# Designing a minibinder for a Streptomyces carbohydrate-binding protein

A phenylalanine flanked by aspartates sits just before an acidic strand in this target, a carbohydrate-binding protein from Streptomyces. Every structure and binding outcome described here is computed rather than measured.

Target sequence: MTGPALPARTLLGGRLEAVDFDECEGGTLVDAIREKGEAVTPATGDIRCALRYGSVDLGSPADGPRVITAEVSCATEEDATVEIYADGAPGAGTLLAALRVSTGTDGRYDWRTVSARMPEEVTGVHDLRLVLRGGVHLAAIAGGTW

Starting minibinder, 94 residues: RSVSPLFRAADGRYLLIPRSDPAARSLYERLTAGLLDPDEPFRVPVYIGRPTPDGRLTLRRQRTPAEVTPVSADTVIVRVAGRRYRFDLVERLR

In silico complex, binder last:
């Protein structure tokens, strides 16, 4: 398991595929749509799924406020959420974004992007922790400027 | 059909091979069609996990692709970190 440090993954101006997690607790992979590949979702019987991505570069607000964007769908009638934290789980880490995902008319096939602004003070390389609640299917997160 | 299949080893570990990987698609096509060649391993990304004490499954992505050899429609041999493991398909889990 131990080897050379992996290069940081770039979020600002980049894309992080959900399936490229380092660790996933309580989740599984589902076929999103053949052309889109796979997504991560809470496993059957679980109310939440926790994901960890090590060494993610959040960039800085030098070129304006930053936004985290997630590519998601919702497979259930209840709204789902994706919460994104730096350097710890809820209660310990710093909340970067809280994203709500509503079901669409085509259920899990109704893919969309949802976004939230990042706090200005969190910059540079961090471990990301994502918490998925409800019937959300997560394909990717990305970062950009406002 | 929506959930990626799980395989289980005798030591209790689970294996998940993501269907979206091009080599994994080829592996799954061979398994489904029954066109098996024990001398043709596939190098695919794999996730390996164990149940936590509360019964949830924790998966970890392996840093390097594993060599996976399909030996029957329900069984693969996986070489991870120099060791070889037999994993058997677990029928759909809810």
């Amino acid at each position: 398991m131990t080897g050379p440090a992996l290069p940081a993954r770039t979020l600002l101006g980049g894309r992080l595929e959900a399936v490229d997690f380092d660790e996933c607790e309580g989740g599984t992979l589902v076929d999103a749509i053949r052309e889109k590949g796979e997504a991560v979702t809470p496993a059957t019987g679980d109310i939440r799924c926790a994901l960890r991505y090590g060494s993610v570069d959040l960039g800085s607000p030098a070129d304006g406020p930053r936004v985290i964007t997630a590519e998601v769908s919702c497979a259930t009638e209840e709204d789902a959420t994706v919460e994104i934290y730096a350097d710890g789980a809820p209660g310990a880490g710093t909340l970067l974004a809280a994203l709500r995902v509503s079901t669409g008319t085509d259920g899990r096939y109704d893919w969309r992007t949802v976004s939230a602004r990042m706090p200005e003070e969190v910059t540079g390389v961090h471990d990301l922790r994502l918490v998925l609640r409800g019937g959300v299917h997560l394909a990717a997160i990305a970062g950009g400027t406002w | 059909r929506s959930v990626s299949p799980l395989f289980r080893a005798a030591d209790g570990r689970y294996l998940l091979i993501p269907r979206s990987d091009p080599a994994a698609r080829s592996l799954y096509e061979r398994l489904t069609a029954g066109l098996l060649d024990p001398d043709e391993p596939f190098r695919v990304p794999v996730y390996i996990g164990r149940p936590t004490p509360d019964g949830r499954l924790t998966l970890r992505r392996q840093r390097t692709p594993a060599e996976v050899t399909p030996v029957s429609a329900d069984t693969v041999i996986v070489r991870v970190a120099g060791r070889r493991y037999r994993f058997d398909l677990v029928e759909r889990l809810r």

That phenylalanine is target F21. Beside it, the binder's fifth strand pairs its backbone with target D22, C24 and G26, while the binder's N-terminal region meets target L29, D31 and E38. Each variant makes replacements in the baseline, the best binder so far, and they carry forward only if the prediction improves.

## The surface around target F21

Q: Are Y47→G and V80→A expected to enhance or reduce affinity?

A: They are expected to reduce it. Binder Y47, on the fourth strand, rests against target F21 and hydrogen-bonds to the target's V19 backbone; glycine does neither. Binder position 80 has no lasting contact either way, so the missing ring is the likelier cause.

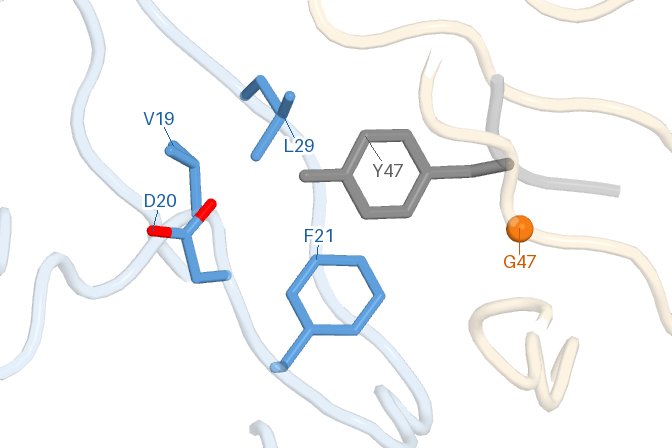
Y47→G near target V19, F21 and L29, with the old side chain gray, the new one orange and target residues blue. Each close-up shows one of several predicted models, with close polar atoms joined by dashes; only those that persist from model to model count as bonds in the text.

Q: Is predicted binding impaired by L59→A?

A: Yes, severely, and no reliable pose emerges. Binder L59 pairs with target C24 through its backbone. Alanine could offer the same bond, which suggests that side-chain bulk also matters here.

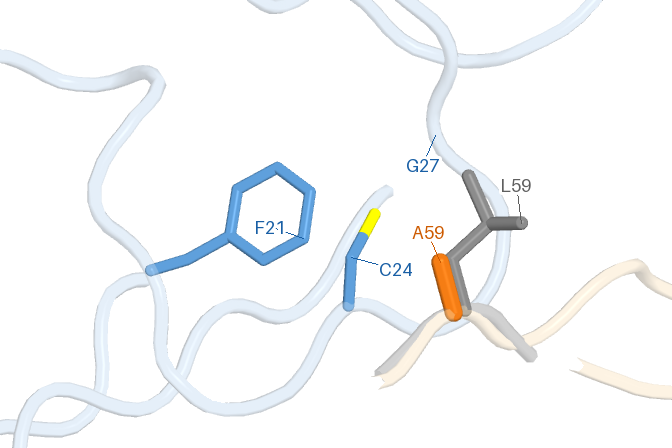
L59→A beside target F21, C24 and G27.

## The binder's tail and pairing strand

Q: Is the variant with L93→E and R94→Y predicted to bind worse than the baseline?

A: No, they are comparable, so the baseline stays. The binder's previously unengaged tail now lays Y94 against target T28 and T44, with E93 grazing the latter. New contact need not bring a benefit.

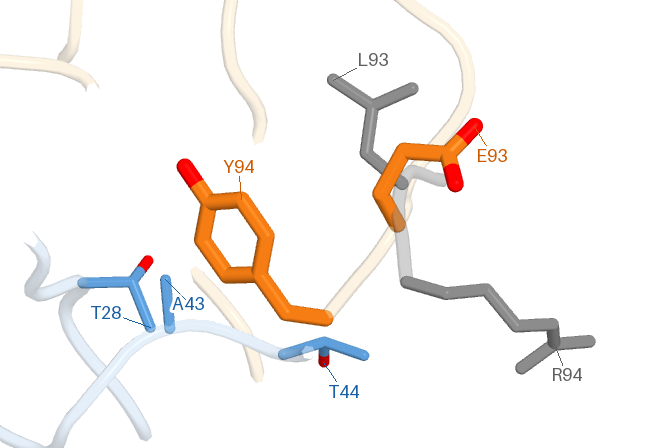
R94→Y and L93→E near target T28, A43 and T44.

Q: Should we expect L57→V with R63→N to raise or lower affinity?

A: Neither is expected. Valine, well suited to strands, keeps the backbone bond to target G26. Binder position 63 gives up only a faint touch on target T2 and G3.

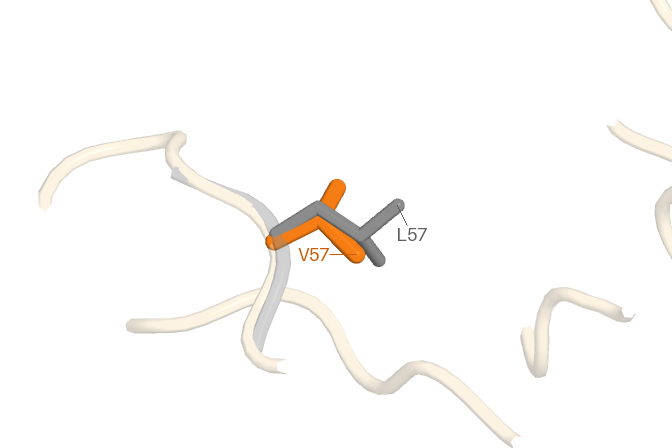
L57→V, with no target residue close enough to draw.

Q: Does R94→L impair modelled binding?

A: No, it is preserved. Neither side chain at this end of the binder settles against the target.

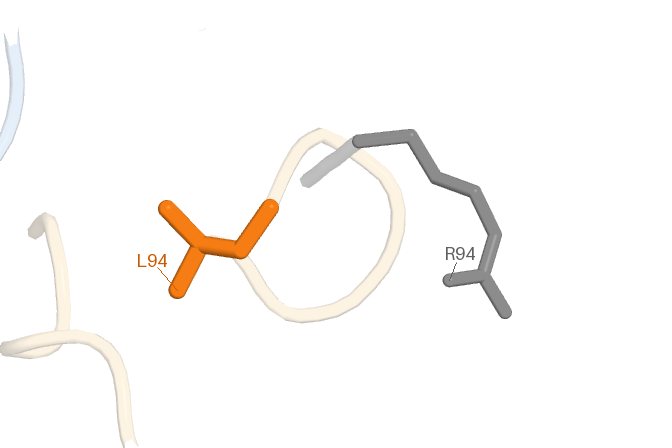
R94→L, with the old binder laid onto the new pose.

## The pairing strand and the patch around target L29

Q: Is the variant with L16→Y and L59→R a worse binder in the prediction?

A: Yes, far worse, with no dependable pose. In the baseline, binder L16 lies against target L29 and binder L59 pairs with target C24. Added bulk at the first site or charge at the second could be responsible.

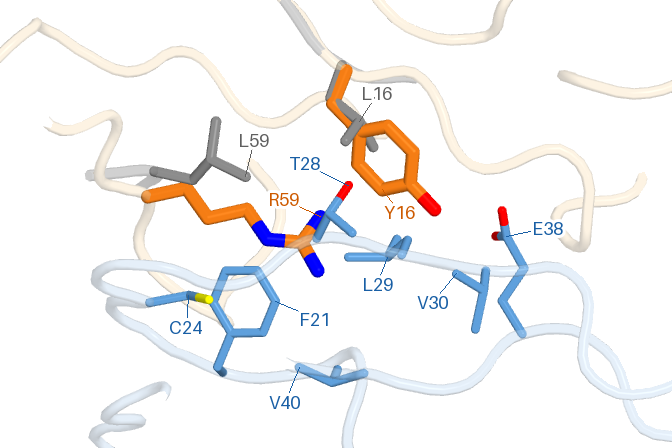
L59→R and L16→Y laid onto the earlier pose, near target F21, C24, L29 and E38.

Q: Are L59→W and R61→N expected to be affinity-enhancing or affinity-reducing?

A: Strongly enhancing, by the prediction, and this becomes the baseline. Binder W59 keeps its backbone bond, packs against target F21 and C24, and hydrogen-bonds to the target's G27 backbone. Binder N61 stays paired with target D22, trading arginine's salt bridge to target D20 for a bond to the F21 backbone. Tryptophan's broad ring and NH donor plausibly suit this spot, though the two replacements cannot be credited separately.

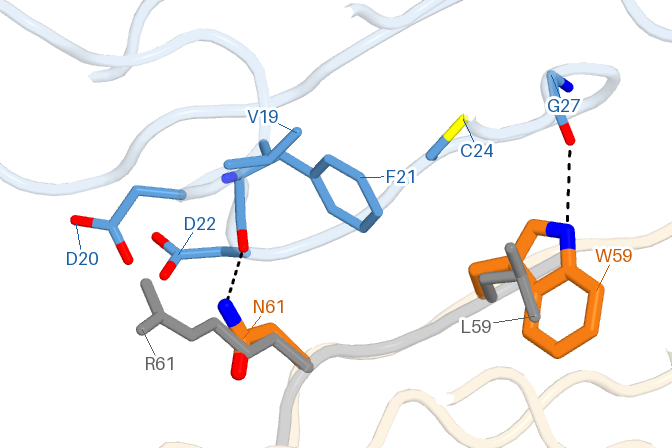
L59→W and R61→N among target D20, F21, D22, C24 and G27.

Q: Is computed binding impaired by P18→K?

A: Not at all; it is enhanced, and K18 joins the baseline. Proline in this binder loop only brushes target L29 and E38. Lysine forms salt bridges with target E17 and D20 and lies against target V19, so complementary charge probably explains the gain.

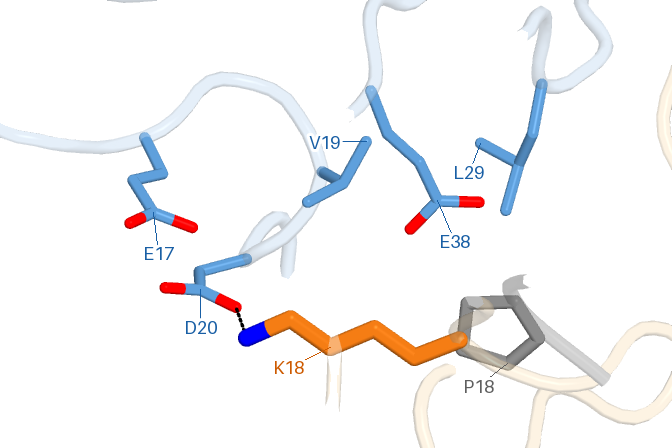
P18→K near target E17, V19 and D20.

Q: Is the variant with I17→L, K18→P, G34→D and N61→R predicted to bind worse?

A: Yes, much worse. Binder position 18 loses its salt bridges, undoing the previous gain, while binder R61 bridges to target D20 but lacks the bond to the F21 backbone. Binder L17 and D34 make no sustained contact. Losing lysine probably accounts for part of the drop.

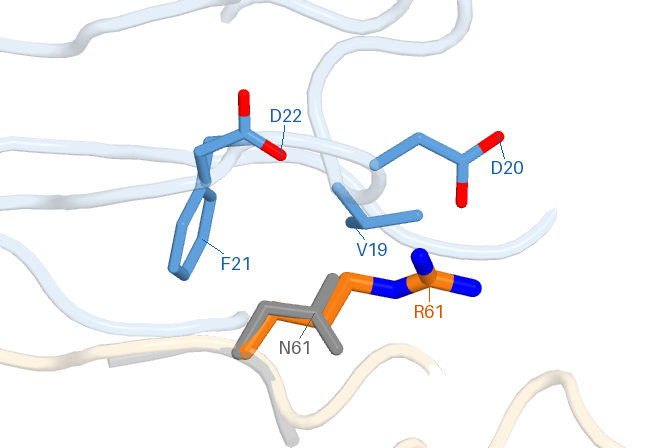
N61→R beside target V19, D20, F21 and D22.

Q: Are R1→N, S2→T, L16→R and Y47→A expected to strengthen or weaken binding?

A: They are expected to weaken it greatly. Binder N1 gains hydrogen bonds to target R108 and H137, binder T2 stays paired with target D31, and binder R16 adds a salt bridge to target E38. However, A47 loses tyrosine's hold on target V19, F21 and L29, again making that ring a suspect.

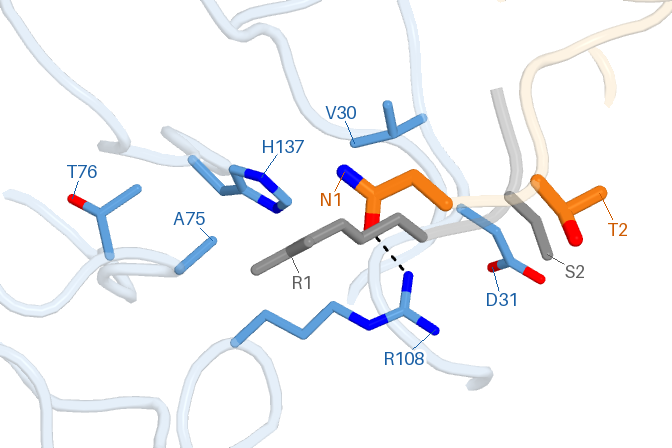
R1→N and S2→T near target V30, D31, R108 and H137.

Q: Do L16→F, K18→F, L57→M and R60→E impair predicted binding?

A: Yes, heavily, and the binder cannot be placed with confidence. Binder K18 and R60 normally bridge to target E17, D20 and E23. Removing those positive charges and facing target E23 with another glutamate is a plausible cause.

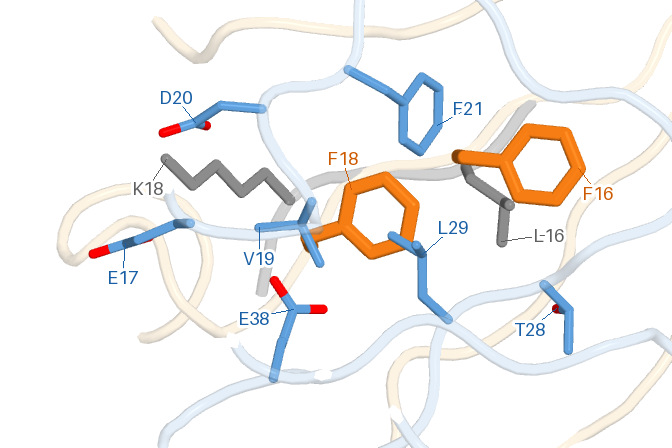
K18→F and L16→F laid onto the earlier pose, near target E17, D20, F21 and L29.

Q: Is the L57→Y variant modelled as worse than the baseline?

A: Yes, worse. Both residues make the same backbone bond to target G26, so the contacts do not explain the loss.

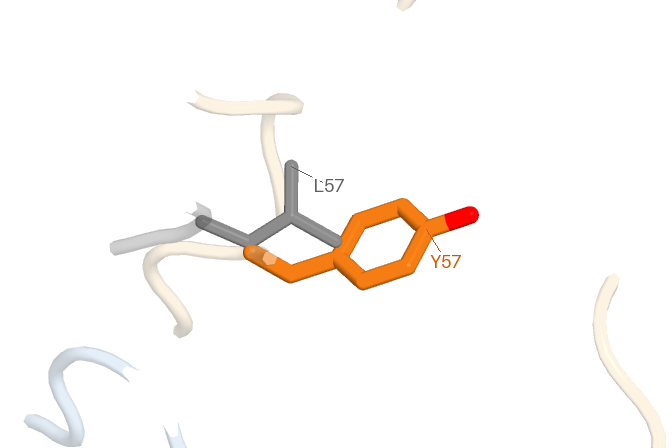
L57→Y, with no target residue near enough to show.

Q: Should I17→A, K18→A, L57→I and N61→R enhance or reduce computed affinity?

A: A large reduction is expected. Binder I57 keeps its backbone bond and A17 loses only glancing contacts. Binder A18 forfeits the salt bridges, while R61 loses the bond to target F21 and approaches the positive target R9. Lost attraction and new repulsion may both contribute.

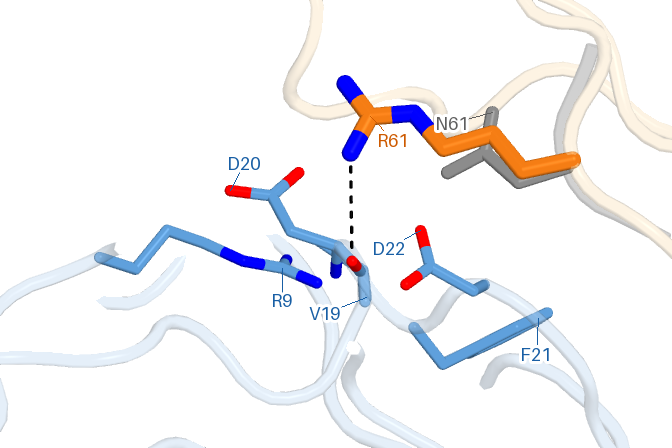
N61→R near target R9, D20, F21 and D22.

## The rim and the ends of the pairing strand

Q: Is modelled binding impaired by L6→R, E40→A, V80→L and L93→R?

A: No, it is enhanced, and all four enter the baseline. Only binder R93 reaches the target, grazing T44, so direct contacts explain little. Elsewhere, binder S4 gains a bond to the target's L29 backbone. A more positive binder may suit this acidic site, but that is an inference.

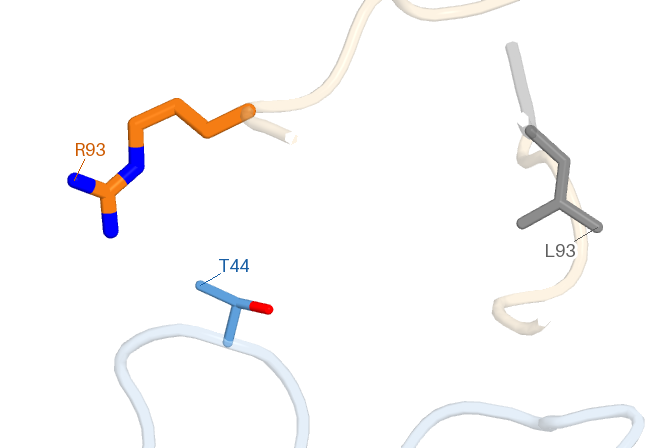
L93→R near target T44, with the old binder laid onto the new pose.

Q: Is the variant with L16→P and N61→R predicted to fall below the baseline?

A: Yes, far below. The pose shifts, and binder S2 and S4 lose their backbone pairing with target D31 and L29. Proline lacks a backbone NH and may disrupt the binder's second strand. Binder R61 gains salt bridges to target D20 and D22, but again sits near target R9.

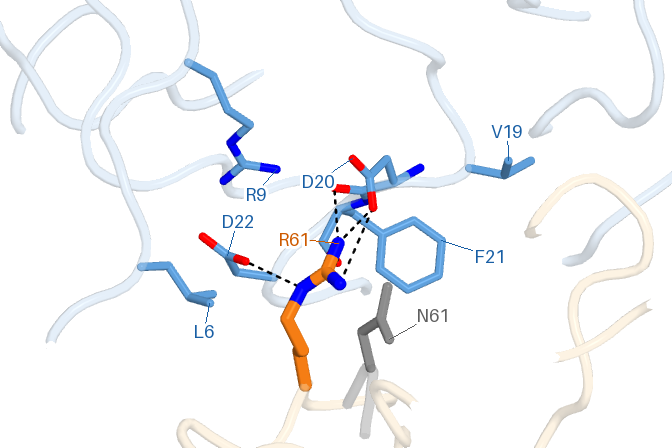
N61→R among target R9, D20, F21 and D22.

Q: Are S2→T, I17→V, R56→H and R60→A expected to raise or lower affinity?

A: They are expected to lower it. Binder T2 keeps its backbone bond and V17 remains marginal. On the pairing strand, H56 retains a hydrogen bond to target D46, but the arginines' salt bridges to target E23, E25 and D46 disappear, which is the likeliest cost.

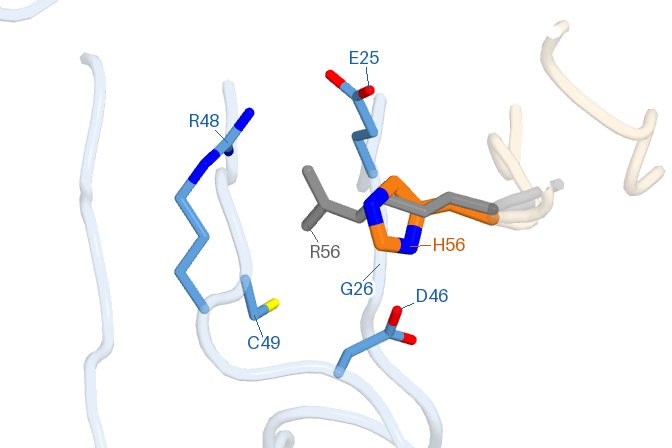
R56→H near target E25, G26, D46 and R48.

Q: Do L16→Y and N61→F impair computed binding?

A: Yes, greatly. Binder Y16 leans on target L29 and binder F61 stays paired with target D22, but phenylalanine cannot supply asparagine's bond to the target's F21 backbone. Binder S20 also loses its hydrogen bonds to target E38. Either ring could be responsible.

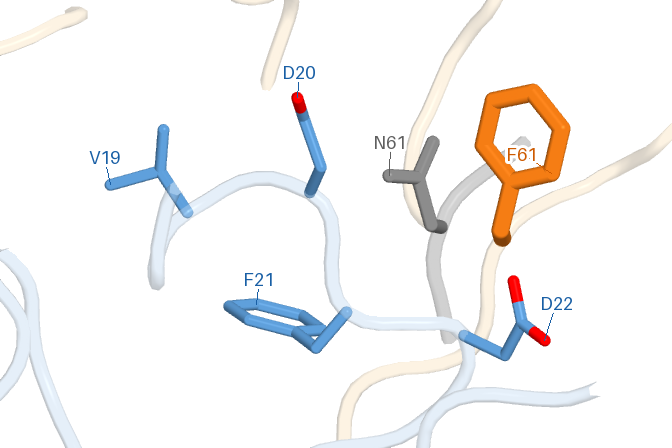
N61→F beside target V19, D20, F21 and D22.

## The binder's loops and the strand's center

Q: Is the variant with S4→P and R63→L a weaker binder in the prediction?

A: Yes, weaker. Proline still touches target L29 but loses serine's hydrogen bonds to target L29 and E38. Binder L63 exchanges a salt bridge with target D22 for packing against target L6. The nonpolar contacts apparently do not repay the polar ones.

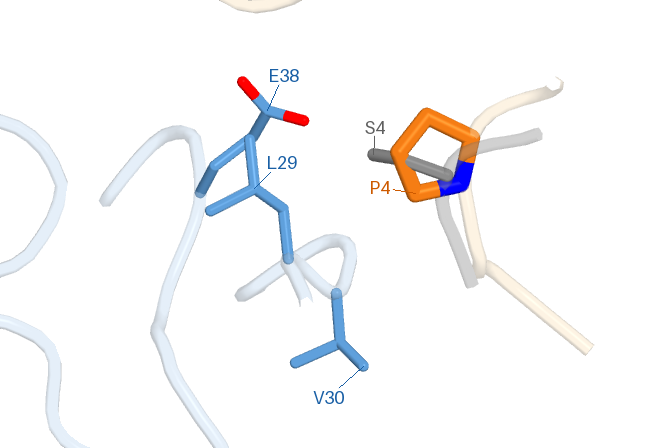
S4→P near target L29, V30 and E38.

Q: Are K18→Q, S20→T, L57→E and W59→Q expected to enhance or reduce affinity?

A: A steep reduction is expected, with no trustworthy pose. The binder loses the charge facing target D20 and the ring against target F21 and C24, and it gains an acid near an acidic strand. Any of these may contribute.

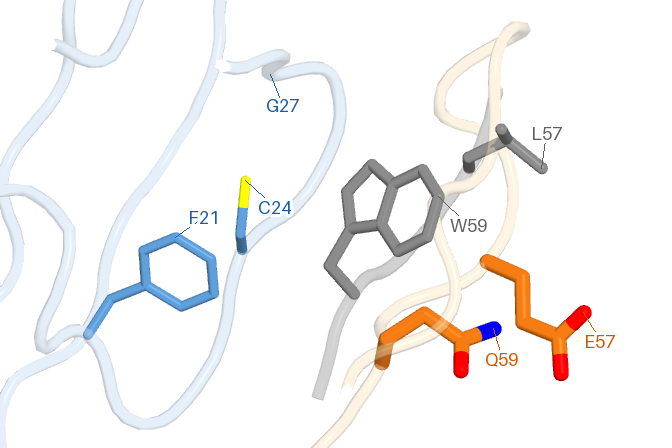
W59→Q and L57→E with target F21, C24 and G27.

## The whole interface

The best design carries L6→R, P18→K, E40→A, L59→W, R61→N, V80→L and L93→R, and is predicted to bind far better than the start.

Its sequence: RSVSPRFRAADGRYLLIKRSDPAARSLYERLTAGLLDPDAPFRVPVYIGRPTPDGRLTWRNQRTPAEVTPVSADTVIVRLAGRRYRFDLVERRR

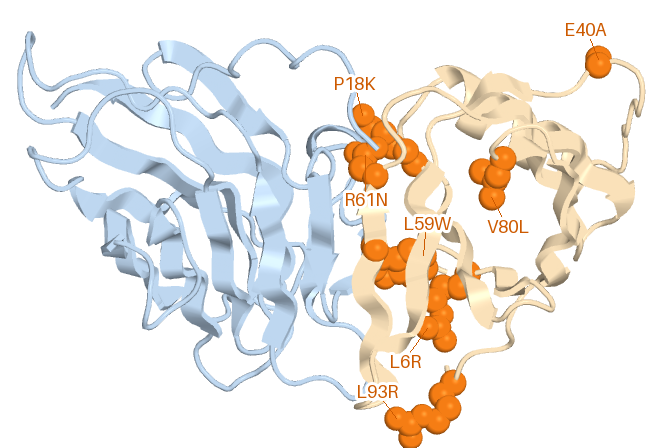
The final complex, with the target pale blue, the binder pale orange and side chains that differ from the start as orange spheres.

The predictions favor a binder strand whose positions 57, 59 and 61 pair with target G26, C24 and D22. They prefer tryptophan at 59 together with asparagine at 61, leucine or valine at 57, and a nearby tyrosine at 47 against target F21. Around this core, they favor positive side chains facing target acids: lysine at 18 toward D20 and, less certainly, arginines at 56 and 60 toward E25, D46 and E23. Binder serines at 4 and 20 supply hydrogen bonds to the target's L29 and E38 patch.

The predictions argue against alanine at binder position 59 and tyrosine at 57. On the weaker evidence of combined replacements, they also discourage arginine or glutamine at 59, arginine or phenylalanine at 61, tiny residues at 47, proline at 4 or 16, and acids along the pairing strand.